Scientist: What surface does this minibinder cover on its target, a transglutaminase-like domain-containing protein from the Parcubacteria group?

The target sequence is MPTYPLLPADTWTAQVNPPSLSIHPKKVQTFIRRLLTPVQVQAWLHSLEYNPKDTMHTLPTILRRGRAHCLEAALSAATILEYHGYSPLILDLKSTDRLDHTLFVYQHRGCFGTVGISRDIGLAGRKPVYKNLHALAMSYAAPYIDAEACLTKYGVFDLRRTGVNWRASAKNVWAIEKAIDRVLHRPLRLSRNYIHRWRKKFIAFRREHPTGQPTYFPHQQNWI

The starting binder, 91 residues long, is MSRRQKKIKRLLGRLYRLEKFMPEDYKEELKKIVDDYKEDMKKAKGPKEKEKVRKKFRDRLGELLLKLYQGPGESILEKWRRKNKKIFRGE

The two are predicted to dock like this:
């Protein structure tokens, strides 16, 4: 049961009022000023090593350590882009195996896109070419299908609703993970035929390639 | 069940679903990670040591899962970056 109110109708268009940059160390301030756009942030996120450990770091720690997992990367993107007019919104993709995925989500000229990283390149960012959130979430459906797992639903969380220092805390911000589970999630309703098709491709791929990532997906020109 | 216990179950579940596809040395690594965890938990004295053992287990599971996605040699992400260098240069 969701415990957060629905997001306002103007969530994607409302003016953004981040706190003063002075809350960040000067080195972090300089970094934030240099990364103006989602594409620039995505390029920086691709430069990071993936963080396989169970942490919940914010931008200053991620910048210092050079590594992030998907939610940490999304928090960093949200922190940077808030200063450049983007609401600090997280897309959450829920799976049957509950190893979920999160991305920073934004709207540009009426279309939705993301920035983020994953163990799997197919789960990184998307160009803002999706007319609605359902279409954007569906772009992750095939890459997420393995022998048994698939995506089931998606939701959007506003980081400003948490009350914790997701921008700059020196400590793990575990409350963010719990908060994301408490938003309304809408179903993806993947058909049996769709799941079967992609699951079959995954199994065939793994028989030939015991490690690595599948590359058989359409629309990779929209990946960033 | 605590958040951290749920994380162990989820990571282990995904690794076991991938196990039949893994290289043999990765299957052996998974077995060793699980066996080490069981032994370390028997030796751990008190909640503080047990949580340290659980953290080590979570981290090792996460690292193995990452290895499965990266594969040997240059990662898919590294290859993608080379093919898409001009995108990252602001084009």

Colleague: It covers a broad patch of loops and helices. Binder helix 1 runs past the target's Asp97, Leu99 and Phe202, helix 3 crosses the loops carrying Pro52, Arg119 and Gln213, and helix 4 reaches the target helix bearing Ala43 and His46. All structures and binding outcomes here are computed, not measured.

Scientist: What does N84Y do in the first trial?

Colleague: It gives a better predicted binder. Asn84, on binder helix 4, has no stable partner, whereas tyrosine rests against the target's Ala43, His46 and Ser47. The ring probably covers surface that the short amide cannot. Binder Arg81 also gains contact with target Leu48 and Glu49. This design becomes the template, the best so far, on which further mutations are made.

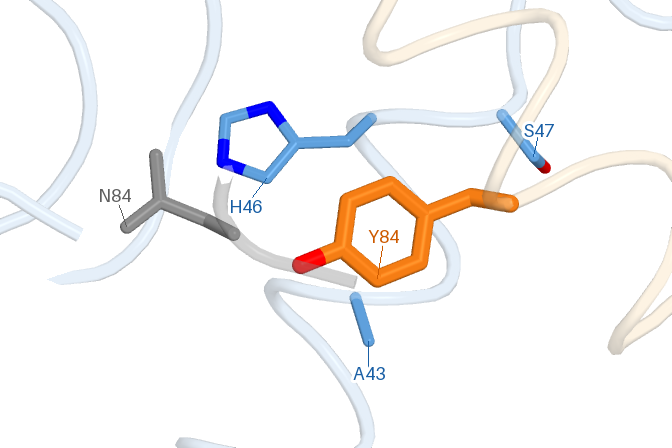
N84Y beside target Ala43, His46 and Ser47, with the old binder laid onto the new pose, the old side chain gray, the new one orange and target residues blue. Throughout, dashed lines are the polar contacts of just the one model drawn; the description keeps to bonds found in a majority of the models.

Scientist: What about R3I, on helix 1?

Colleague: It ranks about the same, so Arg3 stays. Isoleucine keeps the contact with target Lys178 but gives up salt bridges to Glu177 and Asp181. Those charge pairs apparently add little overall, as is common where water competes for them.

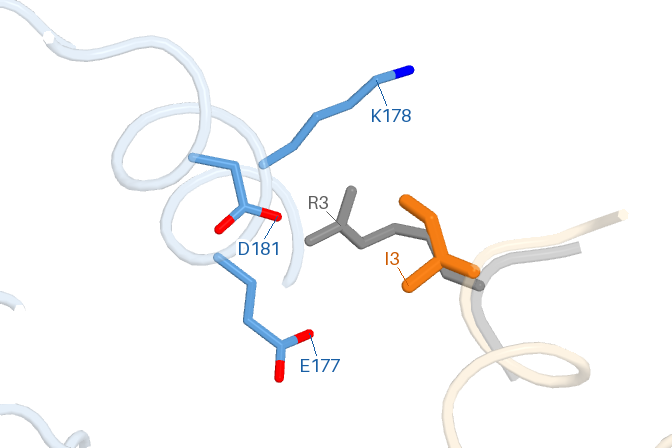
R3I with target Glu177, Lys178 and Asp181.

Scientist: And Y69W together with K85Y?

Colleague: The modelled interface deteriorates sharply, and neither is kept. On binder helix 3, tryptophan still lies against target Arg119 and Asp120, but Tyr69's backbone hydrogen bonding with target Gln213 and its contact with Pro214 are gone. On helix 4, Lys85 pairs with target Glu49 and touches Ser47, while tyrosine only grazes Ser47. Binder Arg14 also loses its salt bridge to target Asp97. Either mutation, or both, could be responsible.

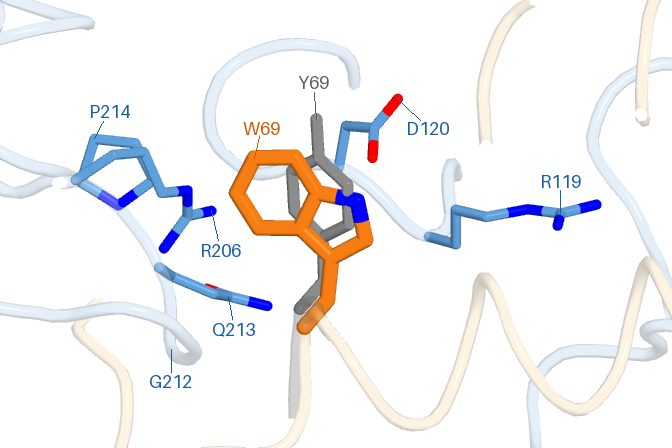
Y69W with target Arg119, Asp120, Gln213 and Pro214.

Scientist: How does Y69R fare with I76P?

Colleague: That pair ranks better and joins N84Y in the template. Arg69 gives up the hydrogen bonding with target Gln213 but forms a salt bridge to Asp120, despite the target's positive Arg206 nearby. Pro76 touches target Ile121, as isoleucine does, and sits at the start of binder helix 4, where proline is often well accommodated. The new charge pair is a plausible cause, though this trial cannot separate the mutations.

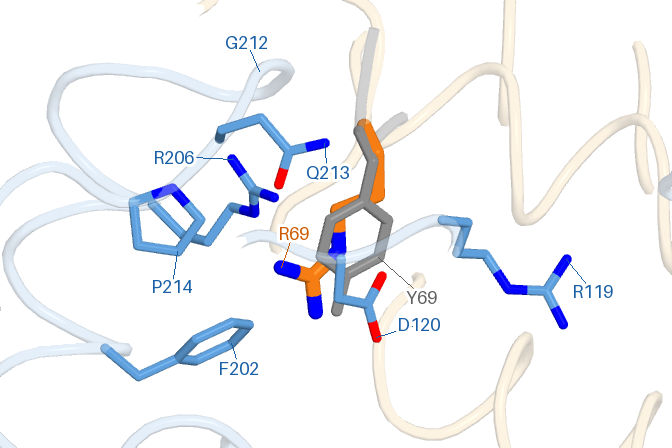
Y69R with target Arg119, Asp120, Arg206 and Gln213.

Scientist: What happens with R69F?

Colleague: It is a poorer predicted binder, so Arg69 remains. Phenylalanine lies against target Arg119, Asp120 and Gln213 and restores backbone hydrogen bonding with Gln213, but it cannot form the salt bridge. As this is a lone mutation, it suggests that pairing with Asp120 is worth more here than an aromatic ring.

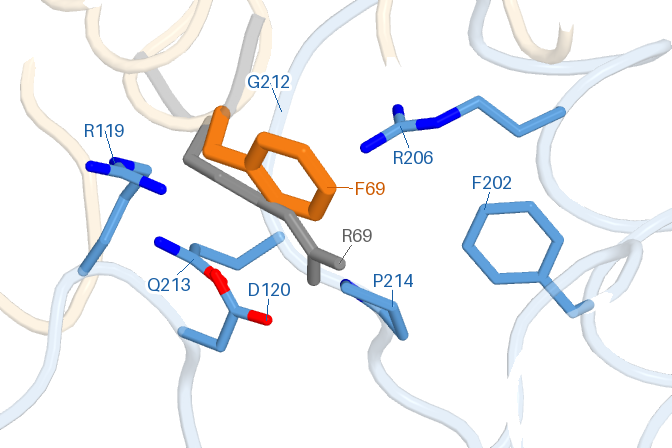
R69F with target Arg119, Asp120, Arg206 and Gln213.

Scientist: What comes of E63D plus F88H?

Colleague: The design ranks worse and is set aside. On binder helix 3, Asp63 trades glutamate's contact with target Pro52 for a salt bridge to Arg119. On helix 4, Phe88 nestles against target Leu35, Ala43 and Trp44, while the more polar histidine finds no lasting contact. Uncovering that hydrophobic patch seems the likelier cost, but neither mutation is tested alone.

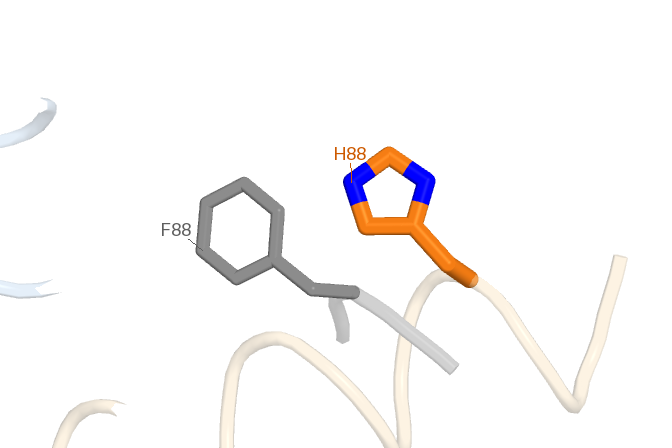
F88H, with the old binder laid onto the new pose and no target residue close enough to be drawn.

Scientist: And E63S by itself?

Colleague: The ranking is essentially unchanged, and the template keeps Glu63. The shorter serine only brushes target Pro52, while binder Leu66 gains contact with target Arg119. Glutamate's contact with Pro52 seems dispensable.

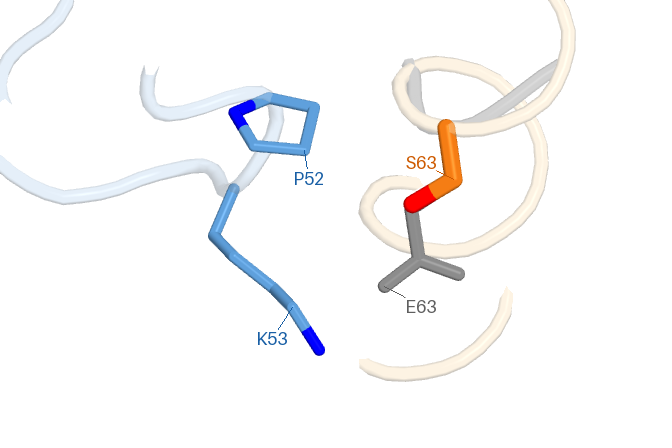
E63S with target Pro52 and Lys53.

Scientist: How about L65N with G71Y?

Colleague: The modelled interface deteriorates, so both are dropped. Leu65, on binder helix 3, leans on target Arg119, which asparagine hardly reaches. In the following loop, Gly71 skims target Thr211 and Gly212, and tyrosine settles against Gly212. Binder Leu11 also loses contact with target Leu99. The cost could come from lost nonpolar packing or from replacing a flexible loop glycine.

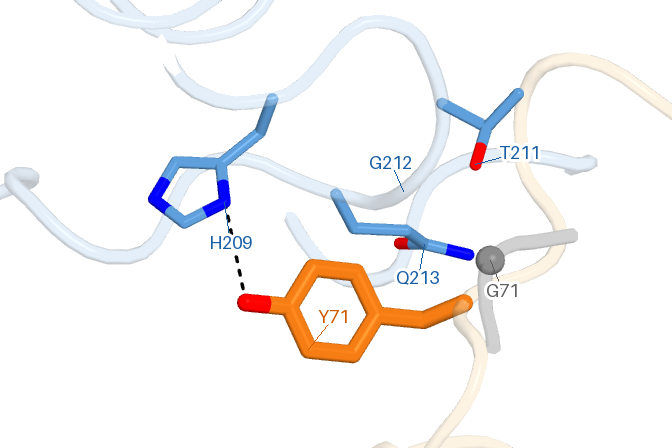
G71Y with target His209, Thr211, Gly212 and Gln213.

Scientist: What does R10Q do?

Colleague: It is neither a better nor a poorer predicted binder, and is not kept. Arg10, on binder helix 1, lies against target Arg98 and Leu99, bringing positive charges close together. Glutamine keeps both contacts without the charge, which suggests that the repulsion costs little.

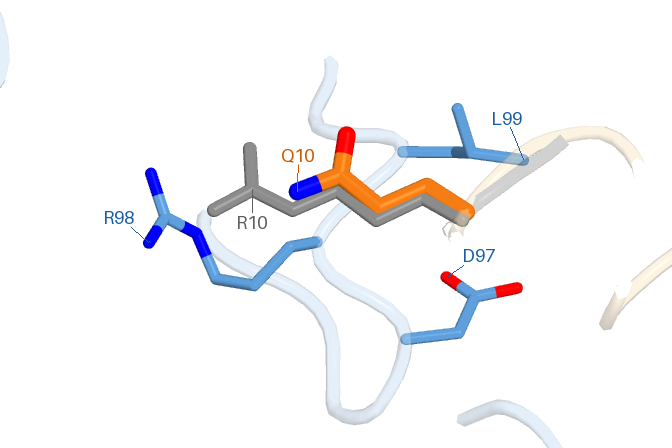
R10Q with target Asp97, Arg98 and Leu99.

Scientist: And the trial combining L66A and Y84F?

Colleague: It ranks far worse, leaving the template as it is. Leu66, on binder helix 3, sits against target Tyr50 and Pro52, whereas alanine loses Tyr50 and scarcely reaches Pro52 or Arg119. Phe84 keeps tyrosine's contacts with target Ala43, His46 and Ser47. That points toward the loss of leucine's hydrophobic bulk, although a role for the tyrosine hydroxyl cannot be excluded.

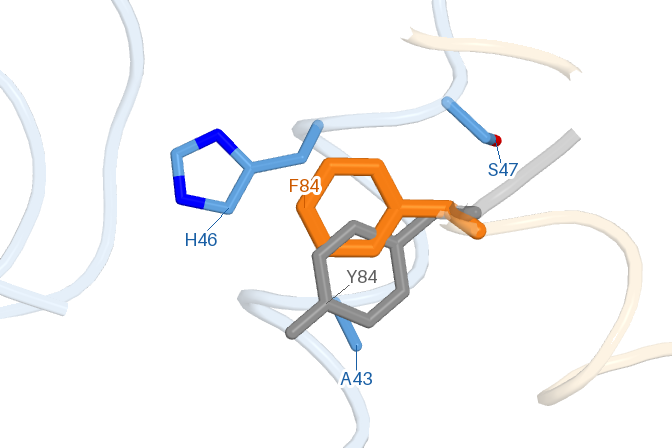
Y84F with target Ala43, His46 and Ser47.

Scientist: What about P72G, in the loop between helices 3 and 4?

Colleague: That makes a poorer predicted binder, so Pro72 stays. Both residues only graze target Thr211, so the local contact does not explain it. Elsewhere, binder Arg69 loses contact with target Gln213, binder Leu77 with target Asp120, and binder Arg81 loses its salt bridge to target Glu49. Proline's stiffness may help position the neighbouring helices.

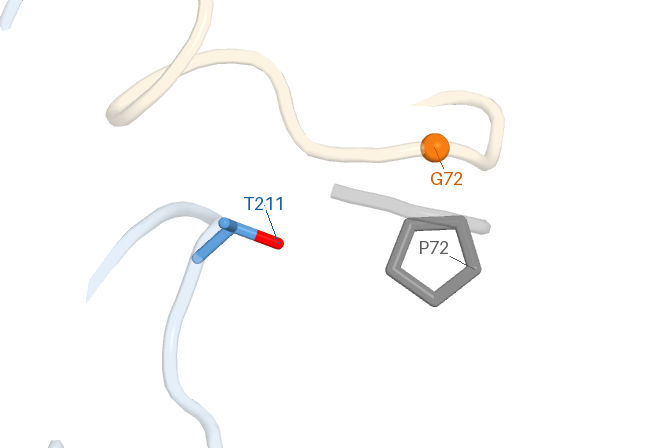
P72G with target Thr211.

Scientist: How does L77A turn out?

Colleague: It ranks level with the template and is not adopted. Leu77, on binder helix 4, touches target Asp120 and Ile121, while alanine touches Glu49 instead. Other contacts rearrange: binder Arg81 loses its hydrogen bond to the backbone of target Leu48, and binder Leu66 picks up target Arg119. The gains and losses may offset each other.

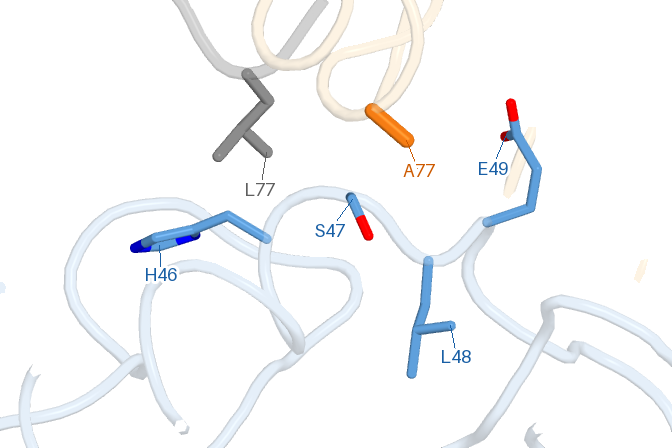
L77A with target His46, Ser47, Leu48 and Glu49, the old binder laid onto the new pose.

Scientist: What does reversing a charge with R10E do?

Colleague: The modelled interface holds about steady, and Arg10 is retained. Glutamate touches target Arg98 and Leu99 just as arginine does, removing the like charge without forming a salt bridge. Together with R10Q, this suggests that charge matters little at this position.

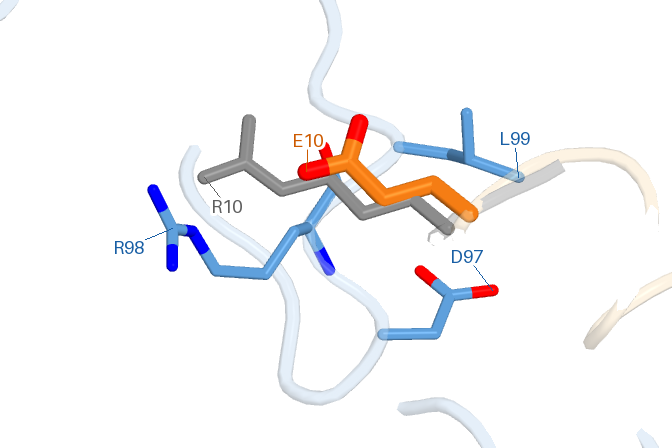
R10E with target Asp97, Arg98 and Leu99.

Scientist: And F21Y?

Colleague: There is no real change in rank, so Phe21 stays. Either ring, on binder helix 1, lies against target Ile203 and Arg206. Tyrosine also reaches target Ala147, so there seems to be room for its hydroxyl but little benefit.

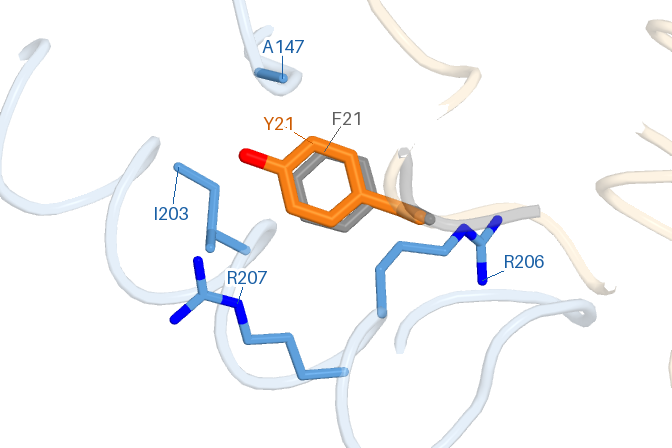
F21Y with target Ala147, Ile203 and Arg206.

Scientist: What about Y26F, on helix 2?

Colleague: It is a comparable predicted binder, and the template keeps Tyr26. Both rings rest on target Thr211, so that contact does not appear to need the hydroxyl.

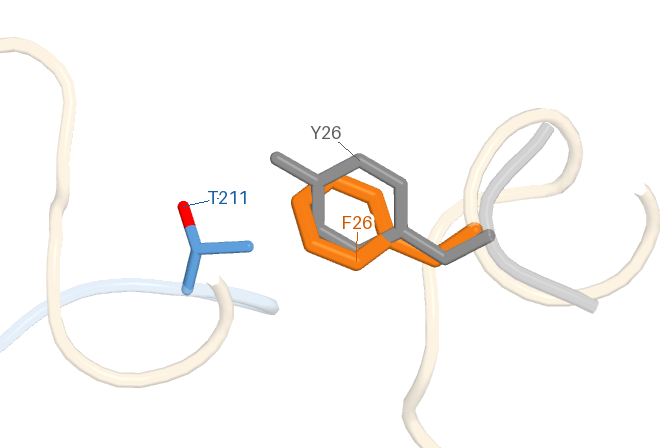
Y26F with target Thr211.

Scientist: What happens when R3K comes with R81M?

Colleague: The result is a far poorer predicted binder, and both are discarded. In the template, binder Arg3 touches target Lys178 and pairs with Asp181. Arg81, on binder helix 4, lies along target Ser47, Leu48 and Glu49, hydrogen bonding to the Leu48 backbone and forming a salt bridge with Glu49. The variant cannot be placed reliably on the target, so its contacts are unknown. Methionine cannot supply those polar interactions, and position 3 tolerates isoleucine in an earlier template, so R81M is the stronger suspect, though it is not isolated.

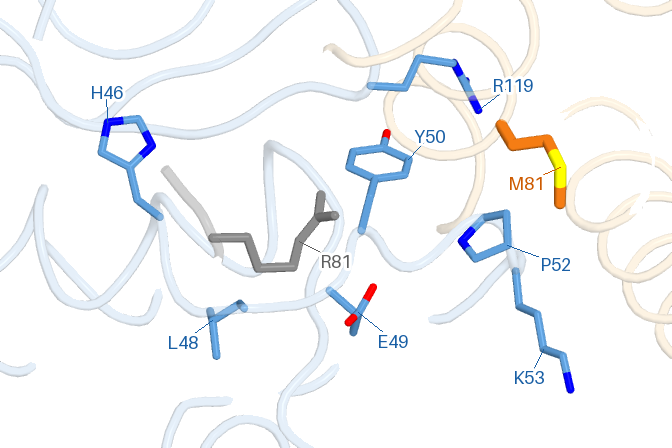
R81M with target His46, Leu48, Glu49 and Tyr50, the variant laid onto the earlier design's pose.

Scientist: And E63K?

Colleague: It ranks much like the template and is not kept. Lysine touches target Pro52 as glutamate does, and its charge sits near target Lys53 at no evident net cost. As with serine, binder position 63 seems not to need an acid.

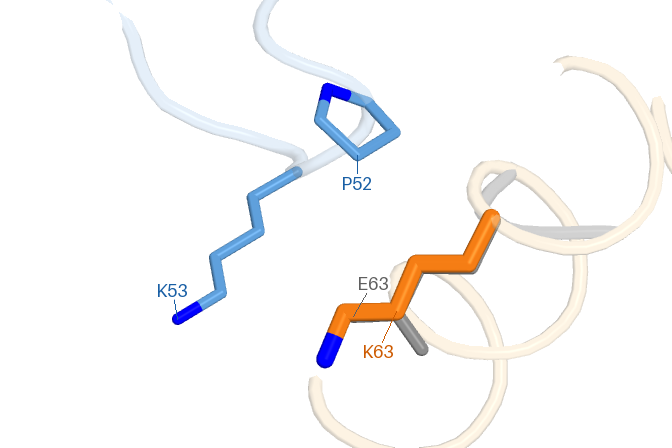
E63K with target Pro52 and Lys53.

Scientist: Which design is best overall?

Colleague: The template carrying N84Y, Y69R and I76P. It ranks better than the starting binder, and its interface is predicted with confidence.

Its sequence is MSRRQKKIKRLLGRLYRLEKFMPEDYKEELKKIVDDYKEDMKKAKGPKEKEKVRKKFRDRLGELLLKLRQGPGESPLEKWRRKYKKIFRGE

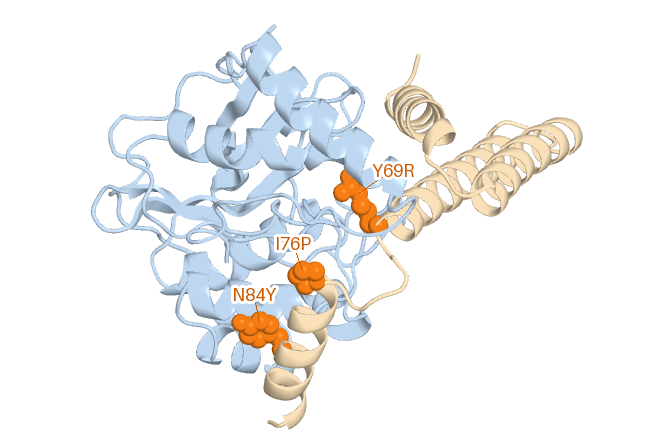
The whole final complex, with the target pale blue, the binder pale orange and the side chains that differ from the start as orange spheres.

Scientist: So what does this target want from a binder?

Colleague: Single mutations give the clearest lessons. The predictions favor tyrosine over asparagine at binder position 84, covering target Ala43, His46 and Ser47, and arginine over phenylalanine at 69, pairing with target Asp120. They also prefer proline to glycine at 72 in the binder's loop. Binder Pro76 fits, but its own contribution is unknown.

Less certainly, because the evidence comes from paired mutations, they favor large nonpolar side chains at binder position 66, against target Tyr50 and Pro52, at 88, against Leu35, Ala43 and Trp44, and at 65, against Arg119. Long, positive side chains at binder positions 81 and 85 appear to suit target Glu49.

Binder positions 10, 21, 26 and 77 tolerate the mutations tried, as do 3 and 63 when changed alone, so a contact need not be an important one. The predictions favor designs that avoid shrinking the leucines at 65 and 66, putting a polar ring at 88, loosening the loop at 72, or removing the positive charges that face the target's Glu49 and Asp120.